Researcher: One arginine stands out at this site, a loop residue beside a surface otherwise made of helices. The target is a TonB C-terminal domain-containing protein from Sphingomonas, and the binder is a nanobody.

Target sequence: MTLLTLLTLVQAMPLVPTPVPAAPPIARSPIDWAALPPLPYRRTPQPTTSMVNFVVTELRRNECPRPMPVMGRTQLQVDVAVLIGEDDLVRATIPRAIGCPTVEQYGAGLVVSFARGNLMPHFVKGGSWYRASLRFDWTE

Starting nanobody: QLQLVESGGGLVQAGGSMRLSCAASGSISGYAMGWHRQAPGKQRELVAAIWFGLTRYDDSVKGRFTISRDNTKNTVYLQMNSLKVEDTAVYYCARAEVLFDDPDYWGQGTQVTVSS

Folding the sequences together gives this model.
């Protein structure tokens, strides 16, 4: 009686027990973001103040979900899955859904710009998928 | 070097419509594209911009103008409806690395004249 009740409660508690699958991202399956290797920047990019200001403005204007401030600072992570071709060019982007389509699209655009001429020689022929993580950090 | 060539300008009566085109000599995929205008005796101003499906408009043209792009044709468009005399200007196509950054390439411009 108690063992079956515990199994039922455990199965009812997980909202999304299945992690995002790693590959292929285009196959309409959820992406396994943790399994994607990080995009190998030659120089690690930092968002400018104007880029942060755009994100903050869009979060407010669209009433998007916002991270809780910690010690007066707010950090937002925007993840983008990035297909890099054999020519080291960005061929596709898939931004991670955060409930703010304009910020997601903006993040994908920033990754393309930051990657341009700024990738280490990649080591996987035929192109490969990577994870680019953008961190927007501001004081409330 | 990237070249941007505007076309489609000319004379139109107030209330009319016009479509501007900007042909790029190379890929514009991944770049922010914009239309700017300069009326006689005025500073050049941003009219519309597009980047990865994000579009932004000056308040004076919002609801009347539509920016679009076709990356396979390396072409940017500006559909201008309900034209007003104050829309009279030289219209320039421009490319920028990021939305709202200063452009790194400009077209030579196309004249739009709106008569009453």
């Amino acid at each position: 009686m108690t063992l079956l009740t515990l199994l039922t409660l455990v199965q009812a508690m997980p909202l999304v027990p299945t992690p995002v699958p790693a590959a292929p991202p285009i196959a309409r399956s959820p992406i396994d973001w943790a399994a994607l290797p990080p995009l190998p920047y030659r120089r690690t990019p930092q968002p400018t103040t104007s880029m942060v200001n755009f994100v903050v403005t869009e979060l407010r204007r669209n009433e998007c979900p916002r991270p809780m401030p910690v010690m007066g600072r707010t950090q937002l992570q925007v993840d983008v899955a990035v297909l890099i071709g054999e020519d080291d060019l960005v061929r596709a982007t898939i931004p991670r859904a955060i409930g703010c389509p304009t910020v997601e699209q903006y993040g994908a655009g920033l990754v393309v710009s930051f990657a341009r001429g700024n990738l280490m020689p990649h080591f996987v022929k035929g192109g490969s998928w990577y994870r680019a993580s953008l961190r927007f950090d501001w004081t409330e | 070097q990237l070249q941007l060539v505007e076309s489609g300008g000319g004379l139109v009566q107030a209330g009319g419509s016009m479509r501007l085109s900007c042909a790029a000599s190379g890929s514009i995929s991944g770049y922010a594209m914009g239309w700017h205008r300069q009326a006689p005796g005025k500073q050049r101003e941003l009219v519309a911009a597009i980047w990865f499906g994000l579009t932004r408009y000056d308040d004076s043209v919002k609801g009347r103008f539509t920016i679009s792009r076709d990356n396979t044709k390396n072409t940017v468009y500006l559909q201008m409806n309900s034209l007003k005399v104050e829309d009279t200007a030289v219209y320039y196509c421009a490319r920028a690395e990021v939305l709202f950054d200063d452009p790194d390439y400009w077209g030579q411009g196309t004249q739009v004249t709106v008569s009453s």

How do they meet?

Modeller: That arginine is the target's R116, numbering each chain sequentially rather than by an antibody scheme. The binder contacts it through G30 and Y31 in CDR1 and E97 in CDR3. In CDR2, W51, F52 and L54 lie along the target helix from T102 to V112, while R56 pairs with target E58. CDR3 also sets V98 against target L110, and L99 and F100 against target F54. These structures and every shift in binding are computed predictions, with no measurement to confirm them. Each candidate is compared with the parent, the best design so far.

Researcher: What does F52H do in CDR2?

Modeller: It is predicted to bind more weakly, so the parent stays. Histidine still rests against target G109 and V112, as phenylalanine does, but binder Y31 loses its hydrogen bond to target R116. A more polar ring probably suits this nonpolar patch less well.

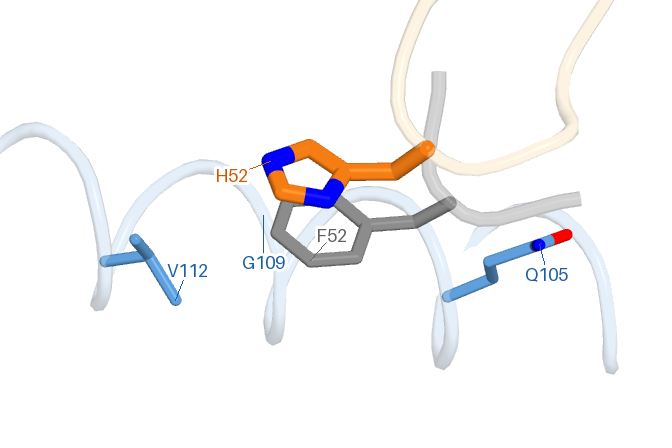
F52H, with the old side chain in gray, the new one in orange, and target Q105, G109 and V112 in blue. Dashes in these pictures mark polar contacts in a single prediction; the text follows the consensus of the predictions, so the two can differ.

Researcher: And R56H, in the same loop?

Modeller: That candidate is far inferior by the score. Arginine forms a salt bridge with target E58, despite the like charge of target R61 nearby. With histidine, the binder cannot be placed reliably. Histidine is shorter and mostly neutral, so it is unlikely to replace that bridge.

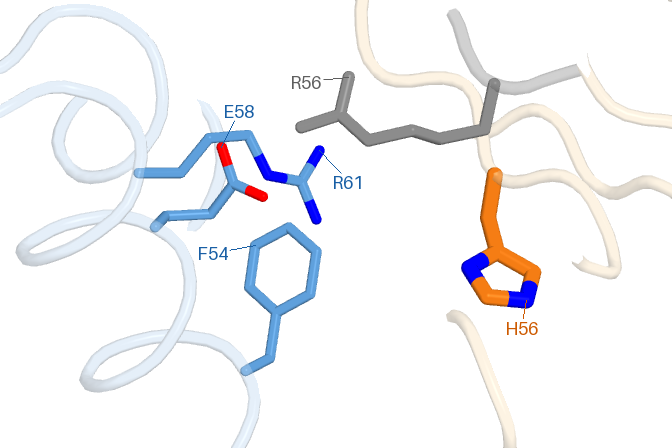
R56H beside target F54, E58 and R61.

Researcher: How does W51T fare?

Modeller: It is predicted to be very harmful. The tryptophan covers target Y106, G109 and L110, whereas the threonine candidate has no dependable pose. Glycine leaves a hollow on a helix surface, and a broad ring plausibly fills it in a way that threonine cannot.

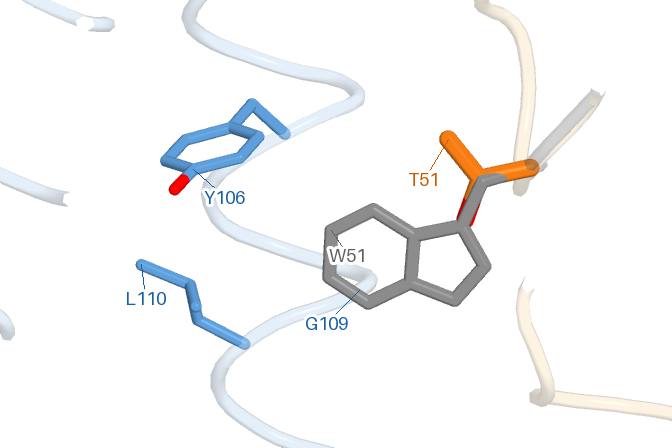
W51T laid onto the parent's pose, with target Y106, G109 and L110.

Researcher: What about F100L in CDR3?

Modeller: Much weaker binding is predicted. The parent's phenylalanine leans on target F54, and with leucine the binder's placement becomes uncertain. Losing contact between two aromatic rings may matter, but there is no trustworthy structure to support that reading.

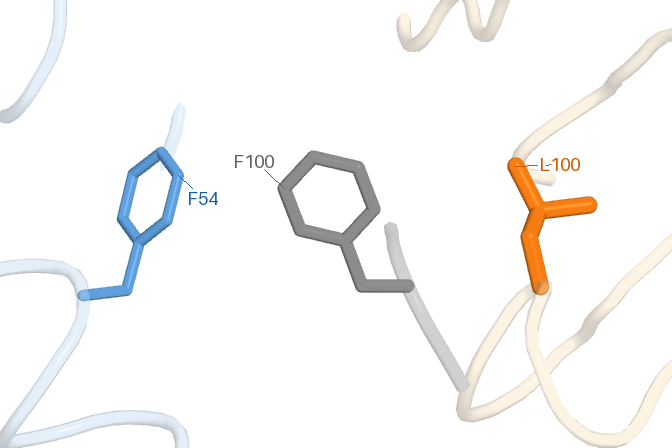
F100L superimposed on the parent's pose, with target F54.

Researcher: What happens when R56E reverses a charge?

Modeller: The mutation is predicted to be strongly harmful. The arginine that pairs with target E58 is gone, and no convincing pose emerges. Glutamate would probably repel E58, and any attraction to target R61 seems not to compensate.

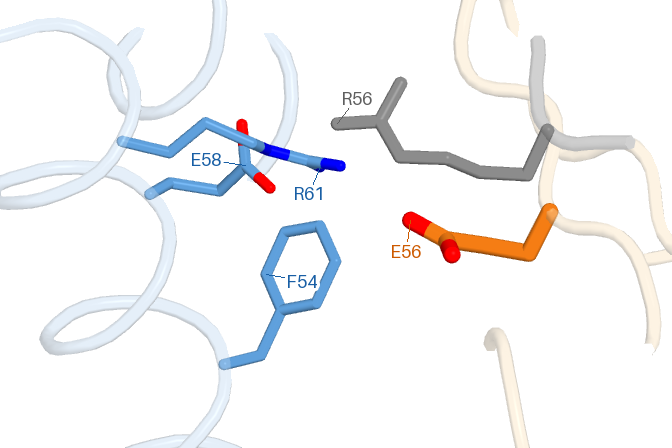
R56E with target F54, E58 and R61.

Researcher: And E97Y in CDR3?

Modeller: By the score, it is far inferior. Glutamate makes a hydrogen bond to target S113 and a salt bridge with R116, while the tyrosine candidate has no reliable placement. Lost charge, added bulk or both could be responsible. The starting design is still the parent.

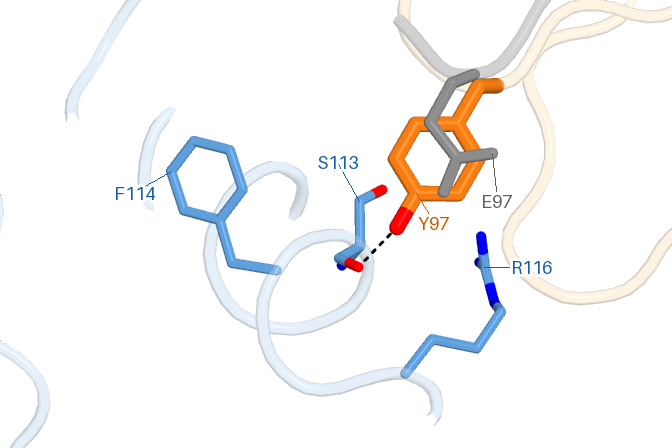
E97Y near target S113, F114 and R116.

Researcher: What does F100G give?

Modeller: This candidate is predicted to bind more tightly and becomes the parent. Glycine only grazes target F54, where the ring made full contact. Elsewhere, binder D101 gains a hydrogen bond to target S50, and binder Y31 loses its bond to target R116. Since leucine fares so poorly here, smaller size alone is no explanation. Glycine may let CDR3 adopt a backbone shape that neither larger residue allows.

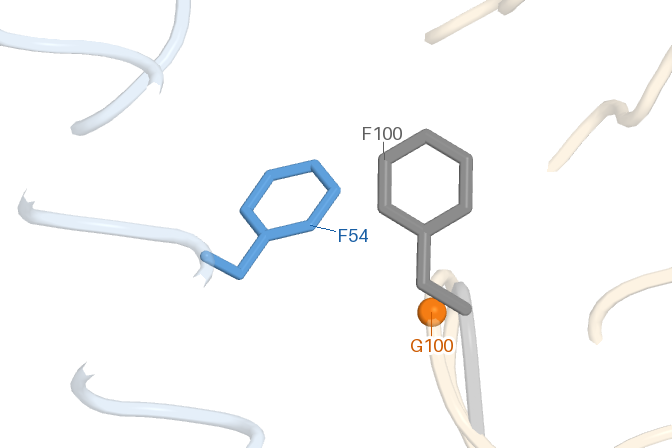
F100G and target F54, with the old binder laid onto the new pose.

Researcher: On that parent, how does E97Q compare?

Modeller: It is predicted to be harmless but no improvement, so E97 stays. The salt bridge with target R116 gives way to faint contact with S113 and R116, while the backbone of binder L99 gains a hydrogen bond to target Y106. That bond may offset the loss. The charge appears dispensable, which points to size or shape as the trouble with tyrosine.

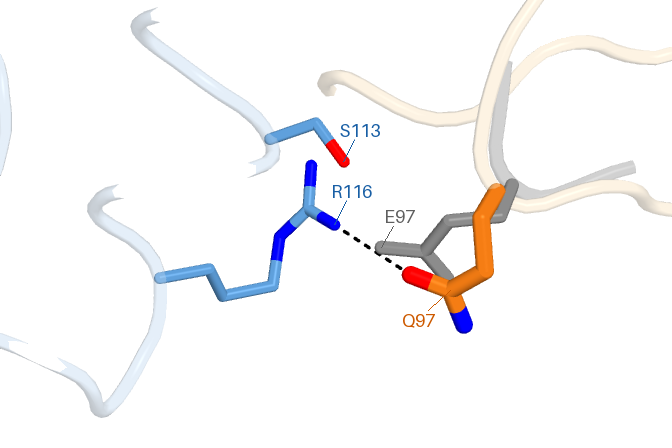
E97Q beside target S113 and R116.

Researcher: What about G53S in CDR2?

Modeller: It is superior by the score and is carried forward. Glycine and serine both just brush target Q105, so these contacts do not explain the gain. Serine might steady the loop by restricting its backbone.

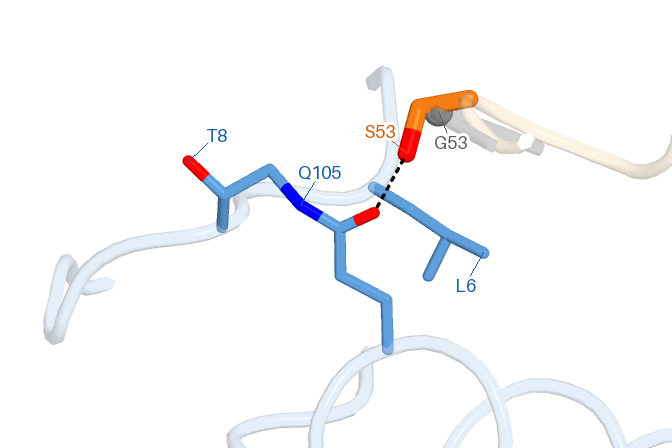
G53S with target L6, T8 and Q105.

Researcher: And D101S in CDR3?

Modeller: The mutation is predicted to be helpful, and it joins the parent. Aspartate's hydrogen bond to target S50 dwindles to a marginal contact with serine, and binder E97 loses a hydrogen bond to target S113, one that comes and goes between models. Those losses leave the improvement unexplained. One possibility is that a neutral side chain costs less than a charged one to draw partly out of water.

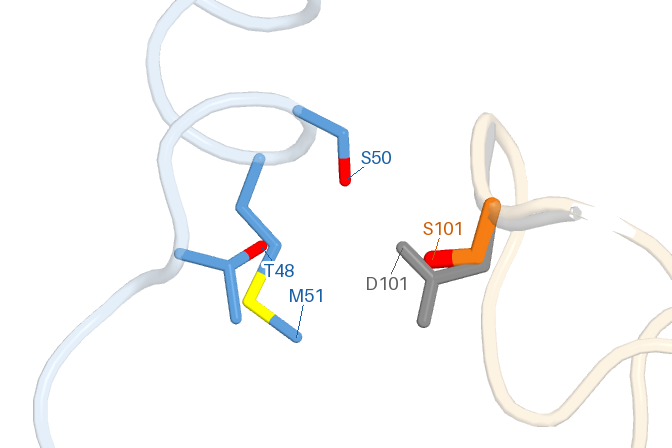
D101S near target T48, S50 and M51.

Researcher: How does L99F turn out?

Modeller: Predicted binding is weaker, so leucine stays. Leucine rests on target F54 and bonds through its backbone to target Y106. Phenylalanine keeps both interactions and adds packing against Y106, so no lost contact accounts for the result. The larger, stiffer ring may fit less comfortably against those aromatic residues.

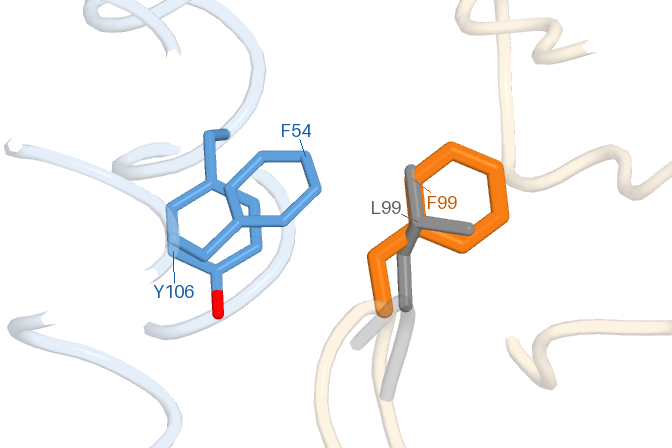
L99F with target F54 and Y106.

Researcher: What does S53T change?

Modeller: The candidate is about level by the score, and serine is retained. In the current parent, S53 does form a hydrogen bond to target Q105, which threonine hardly reaches. Meanwhile binder E97 regains its bond to target S113. The two changes may roughly cancel.

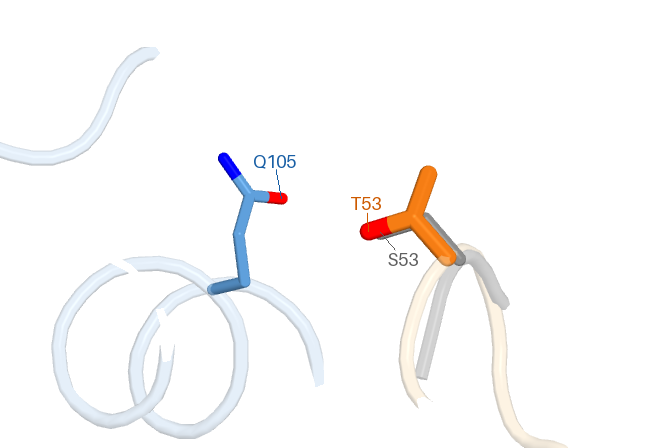
S53T beside target Q105.

Researcher: And W51L?

Modeller: It is predicted to bind far more weakly. Where tryptophan spans target Y106, G109 and L110, leucine leaves the pose unresolved. Taken with threonine, this suggests that being hydrophobic is not enough, and that the position needs the wide, flat face of tryptophan.

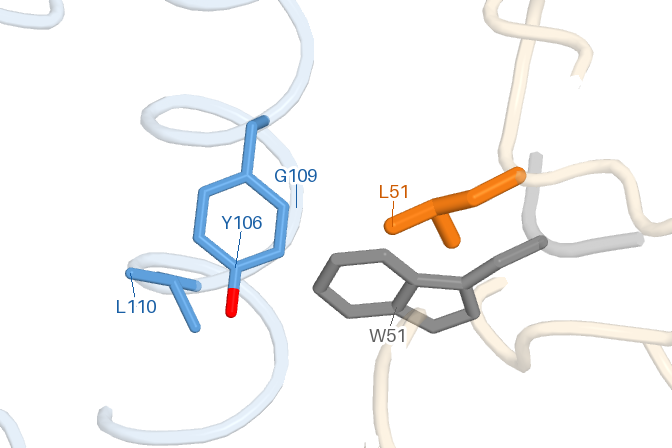
W51L with target Y106, G109 and L110.

Researcher: What about its neighbour, with F52I?

Modeller: That mutation is predicted to be very harmful. Isoleucine keeps the contact with target G109 but loses V112, and binder Y31 no longer lies against target R116. Histidine, which keeps both helix contacts, cost less against its own parent. I infer that a ring supplies the reach, and that a nonpolar ring serves best.

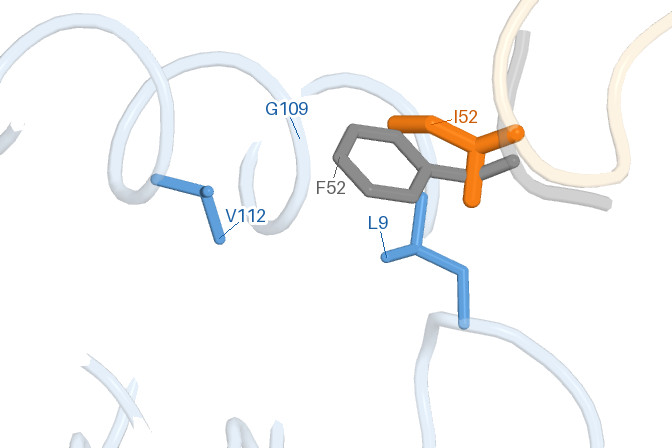
F52I near target L9, G109 and V112.

Researcher: How does G30E in CDR1 fare?

Modeller: Tighter binding is predicted, making this candidate the new parent. Glycine offers target R116 a backbone hydrogen bond. Glutamate instead forms a salt bridge with it and lies against target V112, while binder E97 recovers its hydrogen bond to target S113. The side chain seems to suit both neighbours, with a carbon stem for the valine and a negative tip for the arginine.

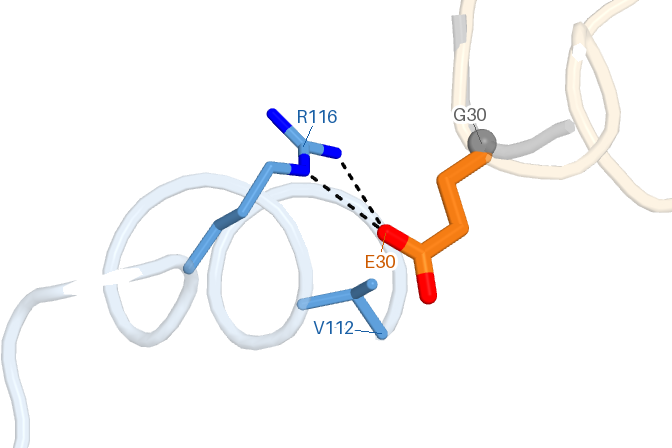
G30E with target V112 and R116.

Researcher: What does R56S do to this parent?

Modeller: It leaves the design far inferior by the score. The salt bridge to target E58 disappears, and serine finds no lasting contact with the target. Removing the positive charge near target R61 apparently counts for little beside that loss. Histidine, glutamate and serine all point to a need for a long, positive side chain.

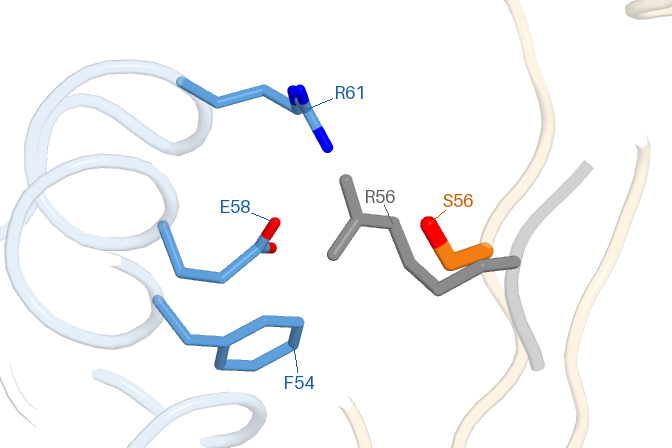
R56S near target F54, E58 and R61.

Researcher: And S101Y in CDR3?

Modeller: The candidate is predicted to bind much more weakly, so serine stays. Serine merely skims target S50, whereas tyrosine presses on S50 and M51 and forms a hydrogen bond to target T48. But the neighbouring contacts shift: binder V98 loses target M51 and picks up Y106, while binder L99 loses both its packing and its backbone hydrogen bond with Y106. The bulky ring probably makes its own contacts at the expense of more valuable ones.

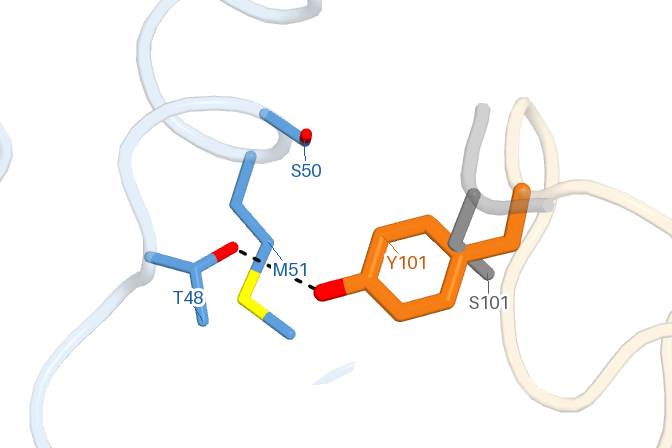
S101Y with target T48, S50 and M51.

Researcher: Which design comes out best overall?

Modeller: The one carrying G30E, G53S, F100G and D101S. It is far superior to the start by the score, and its interface is predicted with confidence.

Final sequence: QLQLVESGGGLVQAGGSMRLSCAASGSISEYAMGWHRQAPGKQRELVAAIWFSLTRYDDSVKGRFTISRDNTKNTVYLQMNSLKVEDTAVYYCARAEVLGSDPDYWGQGTQVTVSS

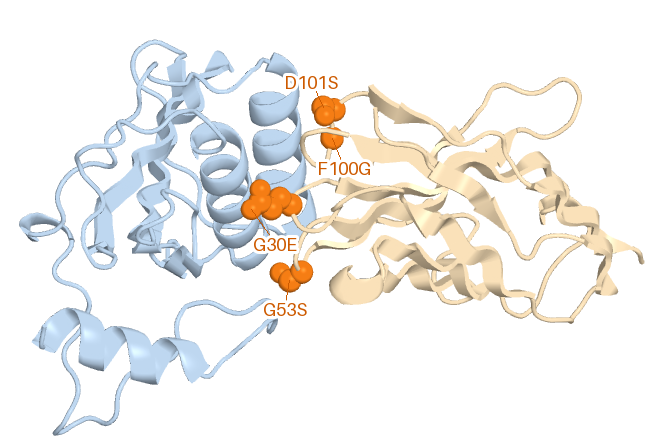
The final complex, with the target in pale blue, the binder in pale orange, and side chains that differ from the start as orange spheres.

Researcher: So what does this target want from a binder?

Modeller: The predictions favor aromatic rings over the helix around target G109, with tryptophan at binder position 51 and phenylalanine at 52, plus arginine at 56 to reach target E58. Every replacement tried at those positions is predicted to be harmful. Around target R116, they favor glutamate at binder position 30 and accept glutamate or glutamine at 97.

In CDR3, the preferred design sets V98 against target M51 and L110, and L99 against target F54 and Y106, followed by glycine at binder position 100 and serine at 101. A small hydroxyl side chain, serine or threonine, suits binder position 53 near target Q105. Binder Y31, L54 and V98 also make contacts, but their preferences are untested.

The predictions argue against tyrosine at binder positions 97 and 101, phenylalanine at 99 and leucine at 100. At 99 and 101 they favor the smaller side chain even though a ring touches more of the target, so an added contact needs to be weighed against how the whole loop fits.